# Fitting a minibinder to a Leifsonia antitoxin domain

The site on this target, an antitoxin Xre/MbcA/ParS-like toxin-binding domain-containing protein from Leifsonia, posed a problem of mixed chemistry. Nonpolar and aromatic side chains lay among acidic residues, serines and exposed backbone. A binder had to cover the oily surface while replacing the hydrogen bonds that nearby polar groups would otherwise make with water.

Target sequence: MAPRGKDKEVIWLAQCLLDGIGASLLSRLAGTESPLGAYVWPEWGDPGPDAAEAARVRVAYDVWKMLAPRRGDDWVVEWLMTPNPVVGRRPADAIAADDFAGVLQAAQFVRDGDALDDPDEDEEYEEEL

Starting minibinder, 63 residues: SVPEEFKRKAKLAYEKLTGKERLEVRILSKMIDREYGSYSPKDKKLFEEILRRKIRKYERKLQ

This is the structural model for those sequences.
């Protein structure tokens, strides 16, 4: 059976996250049953992540890309596991519960604070009706 | 052990690996160092099978 084409992107994102935040945390936020769950996706490619797992991986990747370049991977790991008042719980646990908006907003607050002295960096957002 | 053999073969083959394969080595090495000792027997067996596949791949690169 051929692997799904769009799942190849998510598998790559998962590999980046395995390197950055580790297998245990990634498996926790994606909601897999074992610490190997997220790794077996890149290794076998079938079965790949389901739609919910893929969405969680994409959000975790977006957060990691927002924060790790300036803060480093270890900081991002601790941030994901620390209760956050914007999120109302640990960001990792919110991601696992498919509660993404607060996590993305909280990450954007950190990134915006990091970019205060960079006048060329503008924040864009879209409102869905 | 399978983890030790993986690290040895990955080191020998490293300059022949692609960037994606080098990322693979880094990820698997971190899993060996940080988490493997705490895996269940089922997960250890699965992880070792993953490592054996990579060892065979890296051996082919050395030929």
């Amino acid at each position: 059976m051929a692997p799904r084409g769009k799942d190849k992107e998510v598998i790559w994102l998962a590999q980046c996250l395995l390197d950055g935040i580790g297998a245990s945390l990634l498996s926790r936020l994606a909601g897999t049953e074992s610490p190997l769950g997220a790794y077996v996706w890149p290794e076998w490619g079938d079965p790949g992540p389901d739609a919910a797992e893929a969405a969680r991986v994409r959000v975790a990747y977006d957060v990691w890309k927002m924060l790790a370049p300036r803060r480093g991977d270890d900081w991002v790991v601790e941030w994901l596991m620390t209760p956050n008042p914007v999120v109302g719980r640990r960001p990792a646990d919110a991601i696992a519960a498919d509660d993404f908006a607060g996590v993305l907003q909280a990450a954007q607050f950190v990134r915006d604070g990091d970019a205060l002295d960079d006048p060329d960096e503008d924040e864009e957002y879209e409102e869905e009706l | 052990s399978v983890p030790e053999e993986f690290k040895r073969k990955a080191k020998l083959a490293y300059e022949k690996l692609t960037g994606k394969e080098r990322l693979e080595v880094r990820i698997l090495s971190k899993m060996i160092d940080r988490e493997y000792g705490s895996y269940s027997p089922k997960d250890k067996k699965l992880f070792e099978e993953i490592l054996r596949r990579k060892i065979r791949k890296y051996e082919r690169k050395l030929q």

All structures and outcomes described here came from computational prediction, and none was measured. The starting binder met the target through its second and third helices and the loop between them. A script chose the mutations, and each trial was built on and compared with the best design so far, called the current lead.

## Trial 1: E35L/D43Y

In the binder's second helix, Glu35 hydrogen-bonded to the side chain and backbone of target Ser24. In the third, Asp43 grazed target Ser34, Pro35 and Leu36. Replacing both gave a predicted loss, so the starting design stayed. No reliable pose emerged. Leucine cannot reproduce glutamate's hydrogen bonds, but the bulky tyrosine may also have contributed.

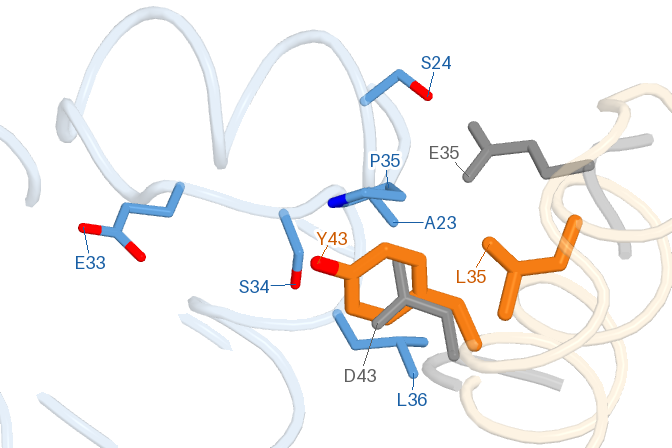
E35L/D43Y laid onto the earlier pose near target Ser24, Ser34, Pro35 and Leu36, with old side chains gray, new ones orange and target residues blue. Dashes in these pictures mark polar contacts in a single prediction; the text goes by what most predictions agree on, which may be fewer bonds.

## Trial 2: D43M/K54N

Binder Asp43, with its light contacts, became methionine, while Lys54 in the same helix exchanged its salt bridge to target Glu43 for a neutral amide. The variant ranked worse and was dropped. Its placement was uncertain, and either missing charge could have mattered.

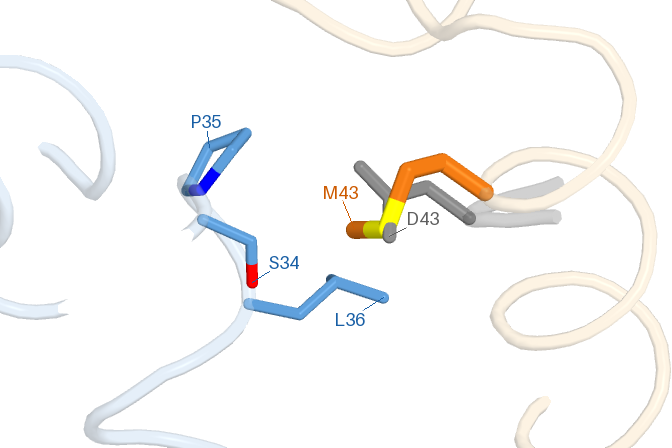
D43M beside target Ser34, Pro35 and Leu36.

## Trial 3: P3Y

Pro3, in the binder's first helix, had no steady contact with the target. Tyrosine there produced a better predicted binder, which became the current lead. Tyr3 also stayed clear of the target, although binder Glu35 now packed against target Ala23. The contacts left the gain largely unexplained, and any effect was presumably indirect.

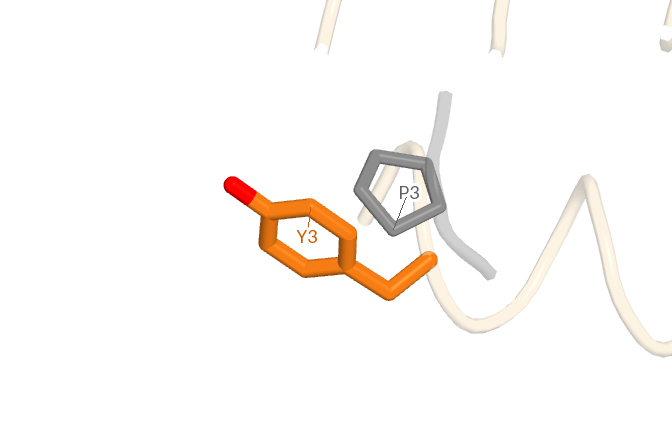
P3Y, with no target residue close enough to be drawn.

## Trial 4: K30E/F47V

Binder Lys30, in the second helix, held target Asp19 through a salt bridge and a backbone hydrogen bond. Phe47, in the third, rested on target Leu36. The double mutation brought a large predicted loss and was discarded. With no dependable pose, both charge repulsion at Asp19 and poorer cover of Leu36 were plausible causes.

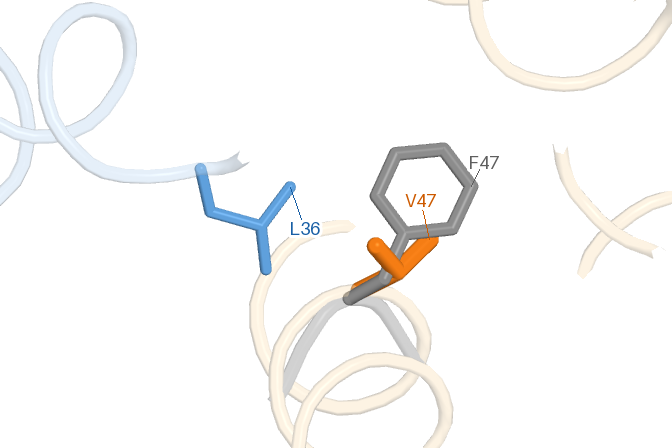
F47V laid onto the earlier pose beside target Leu36.

## Trial 5: E35H

Binder Glu35 now hydrogen-bonded to the backbone of target Ala23 and Ser24 and to the serine hydroxyl. With histidine in its place, predicted binding was far weaker, and the current lead stood. The complex could not be modelled with confidence. This single mutation suggested that polarity alone was insufficient: a carboxylate can accept several closely spaced hydrogen bonds in a way that an imidazole ring cannot.

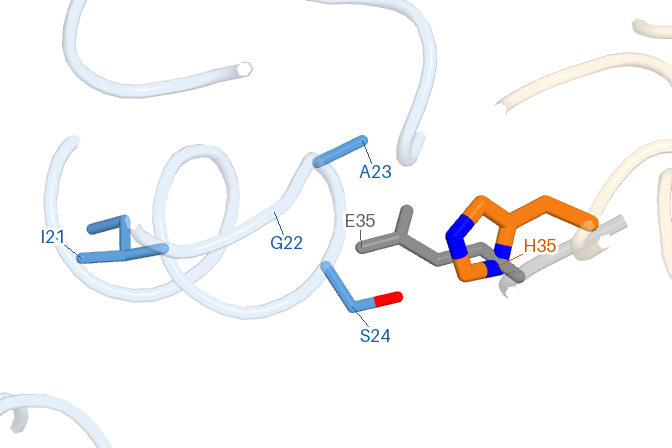
E35H beside target Gly22, Ala23 and Ser24.

## Trial 6: R26K/E35Y

Binder Arg26, in the second helix, formed a salt bridge with target Asp19, while Glu35 engaged target Ala23 and Ser24. Changing them to lysine and tyrosine gave a design that ranked far worse and was set aside. It had no convincing pose. Lysine preserved the charge, making the lost carboxylate the likelier cause, though neither mutation was tested alone.

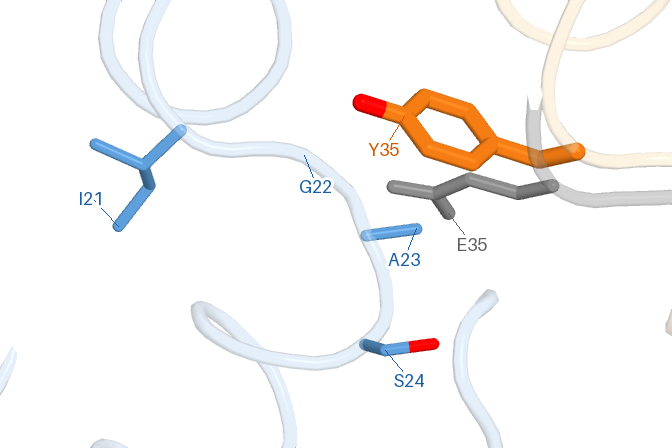
E35Y beside target Gly22, Ala23 and Ser24.

## Trial 7: R53F

Arg53, in the binder's third helix, lay against target Trp44. Phenylalanine made a poorer predicted binder and was not retained. The new ring found no lasting contact. Arginine's reach and positive charge may have better suited a tryptophan neighboring the acidic target Glu43.

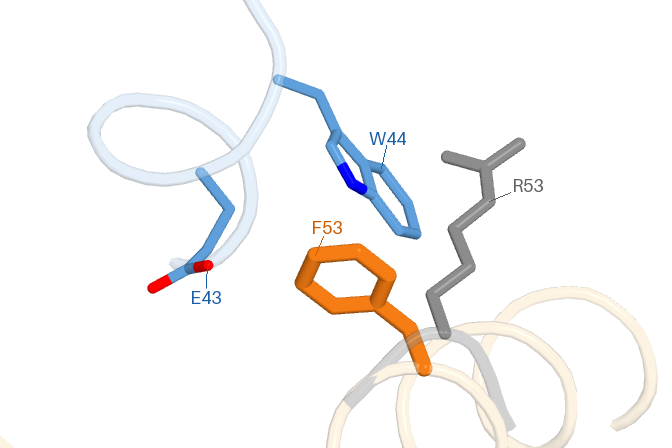
R53F near target Glu43 and Trp44.

## Trial 8: K20H/D43N

Binder Lys20, in the second helix, only brushed target Gln15. Asp43 by now hydrogen-bonded to target Ser34 and packed on Pro35. Predicted binding became far weaker with this pair, and the current lead remained. No pose was trustworthy. Asparagine resembles aspartate in shape but accepts hydrogen bonds less strongly, which might have mattered, although the histidine could not be excluded.

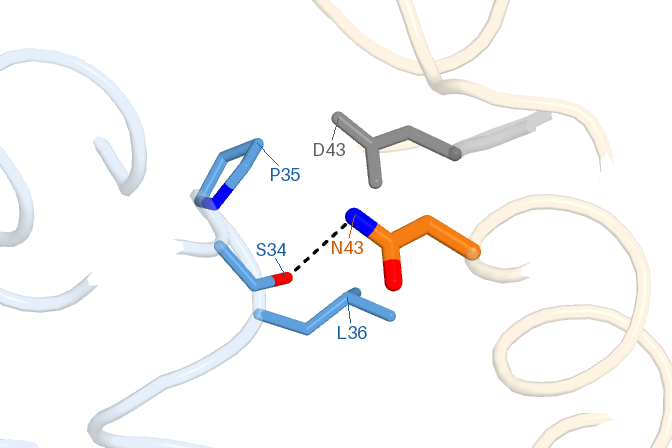
D43N beside target Ser34, Pro35 and Leu36.

## Trial 9: L46M/E59K

Both positions lay in the binder's third helix, where Leu46 packed on target Leu36 and Trp44, and Glu59 made no steady contact. The result was a large predicted gain, and both mutations were carried forward.

Met46 kept Leu36 and reached target Val40 in place of Trp44, which binder Ile50 also left. A flexible, unbranched side chain may have fitted this nonpolar patch better. Lys59 stayed off the interface, but its charge could have helped against an acidic target, so the credit could not be divided.

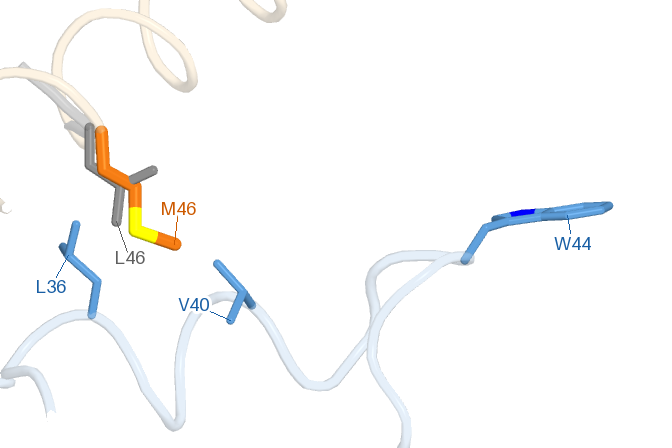
L46M among target Leu36, Val40 and Trp44.

## Trial 10: E15P/Y39W

Glu15, in the binder's first helix, had no regular target contact, whereas binder Tyr39, in the loop, packed on target Pro35 and Leu36. The variant ranked better and became the current lead.

Trp39 kept both contacts, extended to target Ala23 and hydrogen-bonded to Ser24. Binder Met31 gained packing on target Leu36 and Tyr39, and binder Ile50 on Leu36, while Glu35 lost its packing on Ser24. The indole's broad face and hydrogen-bond donor plausibly suited this border between oily and polar surface. Pro15 made no steady contact, but an indirect contribution remained possible.

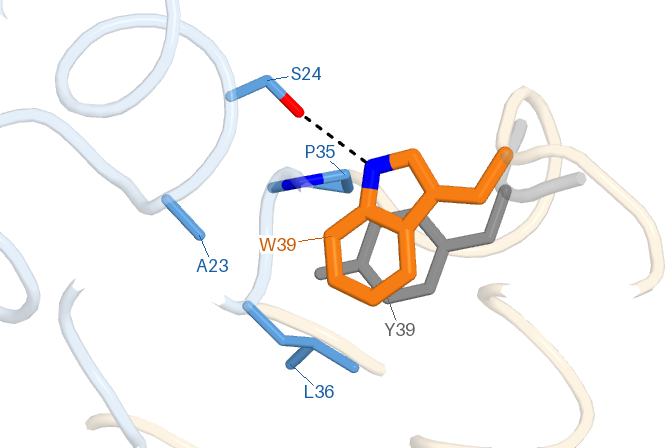
Y39W beside target Ala23, Ser24, Pro35 and Leu36.

## Trial 11: K30N

This mutation altered only binder Lys30, with its salt bridge and backbone hydrogen bond to target Asp19. Predicted binding was essentially unchanged, and lysine was kept. Asn30 scarcely reached Asp19, so those bonds appeared dispensable, perhaps because binder Arg26 also paired with that aspartate.

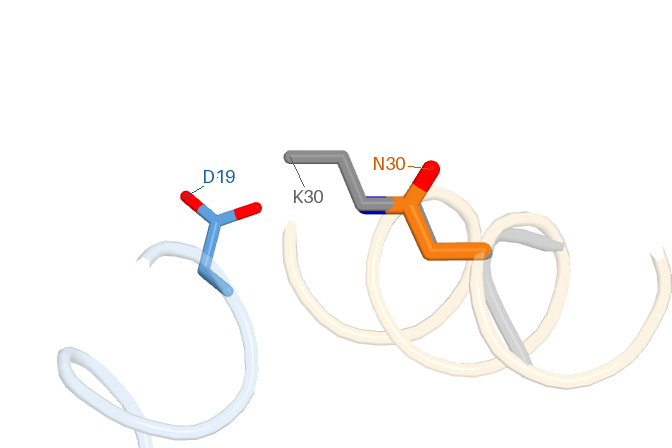
K30N beside target Asp19.

## Trial 12: F47I

Binder Phe47, which packed on target Leu36, became isoleucine. A large predicted loss followed, leaving the current lead in place. The variant lacked a credible pose. Hydrophobicity alone seemed inadequate here, as the smaller, branched side chain probably could not fill the space of the ring.

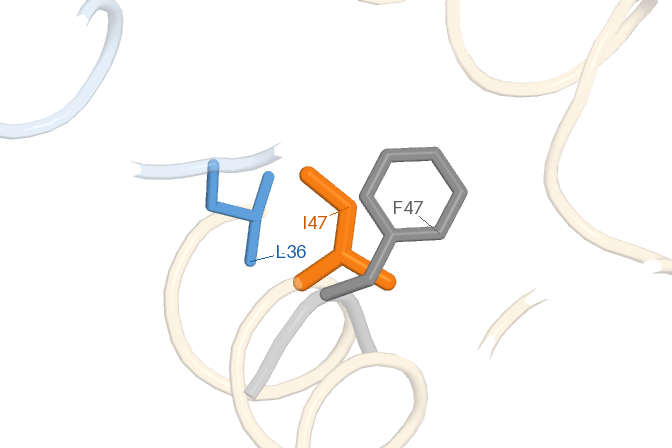
F47I beside target Leu36.

## Trial 13: E24I/L28Q

In the binder's second helix, Glu24 lightly touched target Tyr39 and Leu28 packed against it. The mutant was a far poorer predicted binder and was abandoned.

Ile24 grazed target Gln15, Gln28 both packed on and hydrogen-bonded to target Tyr39, and binder Lys54 formed a salt bridge with target Glu43. However, binder Ile27 lost target Tyr39, and binder Met31 lost target Ala23 and Leu36. The added polar bonds apparently did not repay the disturbed packing, whichever mutation caused it.

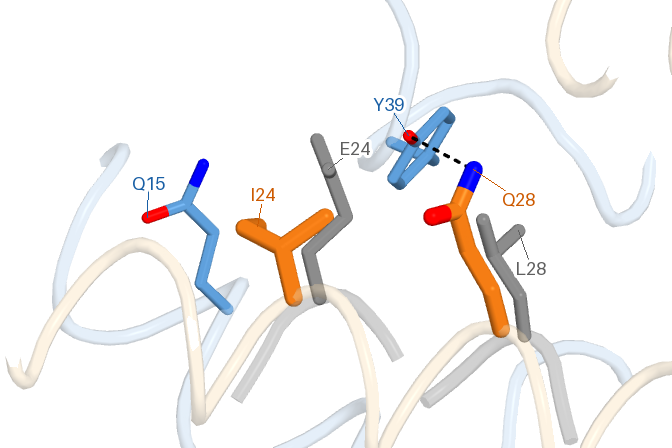
E24I/L28Q near target Gln15 and Tyr39.

## Trial 14: M31Q/I50L

Binder Met31, from the second helix, covered target Ala23, Leu36 and Tyr39, and Ile50, from the third, shared the latter two. With glutamine and leucine substituted, the design ranked far worse and went no further. Its position on the target was unresolved. An amide would be costly to bury in this nonpolar cluster, though leucine's different branching might also have interfered.

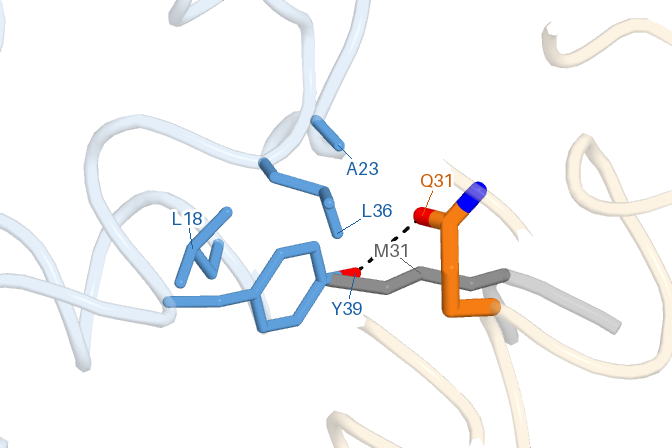
M31Q among target Leu18, Ala23, Leu36 and Tyr39.

## Trial 15: E35D/D43E

Binder Glu35 packed on target Gly22 and Ala23 and hydrogen-bonded to Ala23 and Ser24, while Asp43 engaged target Ser34 and Pro35. Swapping the two acids preserved charge, yet predicted binding was far weaker and the swap was rejected.

Asp35 retained only the backbone bond to Ala23, and Glu43 only the packing on Pro35. Binder Trp39 also lost target Ala23, and binder Met46 lost target Val40. Each carboxylate probably needed a particular reach, although their separate costs were unknown.

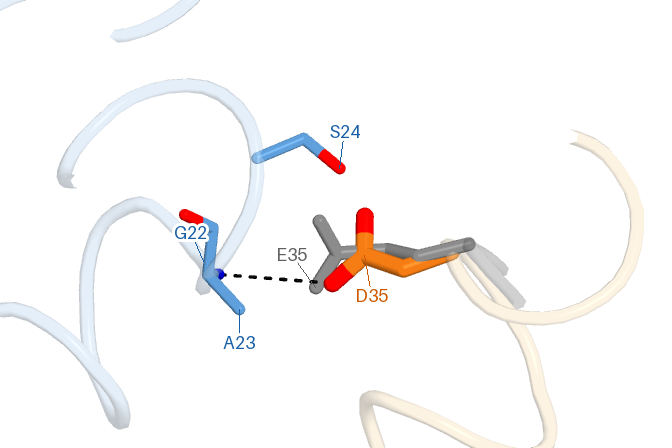
E35D beside target Gly22, Ala23 and Ser24.

## Trial 16: R26W/E35K

Binder Arg26 packed on and ion-paired with target Asp19, and Glu35 held its network around target Ala23 and Ser24. Tryptophan and lysine at these positions caused a large predicted loss, so neither was adopted. No binding arrangement could be trusted. Tryptophan cannot form the salt bridge, and lysine offers donors where glutamate supplied acceptors, so either could have been responsible.

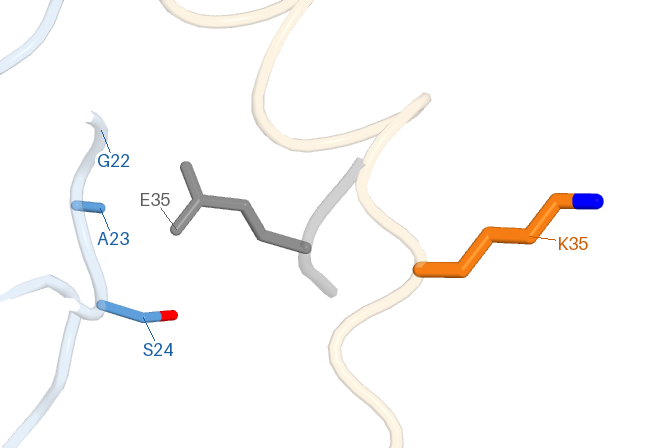
E35K laid onto the earlier pose beside target Gly22, Ala23 and Ser24.

## Trial 17: F47A

The ring of binder Phe47, resting on target Leu36, was cut back to a methyl group. This variant ranked far worse, and phenylalanine stayed.

Ala47 made only glancing contact with Leu36, and binder Met31 lost target Ala23 and Leu36. Binder Leu23 gained target Gln15 and Arg53 gained target Trp44, while binder Glu24 came near the like-charged target Glu43. As with valine and isoleucine, the missing bulk likely mattered, and the ring may have braced neighboring side chains.

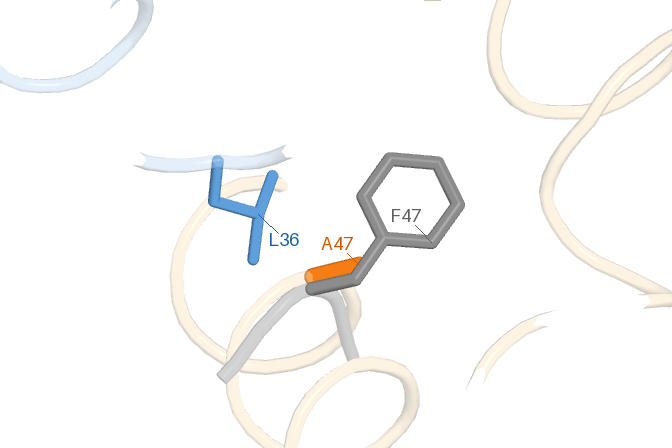
F47A beside target Leu36.

## The final design

The best design was the one from trial 10. It carried P3Y/E15P/Y39W/L46M/E59K, ranked far better than the start and had a confidently predicted interface.

Final sequence: SVYEEFKRKAKLAYPKLTGKERLEVRILSKMIDREYGSWSPKDKKMFEEILRRKIRKYKRKLQ

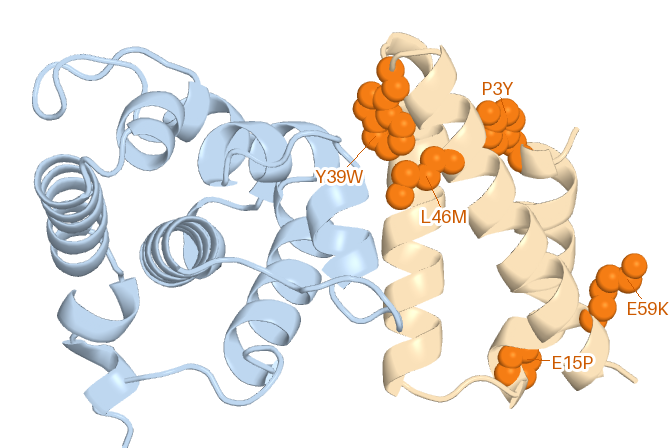
The final complex, with the target pale blue, the binder pale orange and side chains that differ from the start as orange spheres.

## What the target asked of a binder

The predictions favored a closely fitted nonpolar cluster around target Leu36 and Tyr39, supplied by binder Ile27, Leu28, Met31, Phe47 and Ile50. The evidence was clearest for a large ring at position 47. Flexible methionine at 46 and tryptophan at 39 extended this cover, though each arrived with a second mutation.

Around the cluster, the predictions favored carboxylates of the right length: glutamate at binder position 35 for target Ala23 and Ser24 and, less certainly, aspartate at 43 for target Ser34. Basic binder residues met the target's acids, with Arg26 at Asp19, Arg34 at Asp74 and Arg53 at Glu43, while Lys30 tolerated asparagine.

The modelled results argued against shrinking Phe47, replacing Glu35 or putting phenylalanine at 53. More tentatively, they disfavored polar side chains at 28 and 31, even when these added a hydrogen bond, as Gln28 did.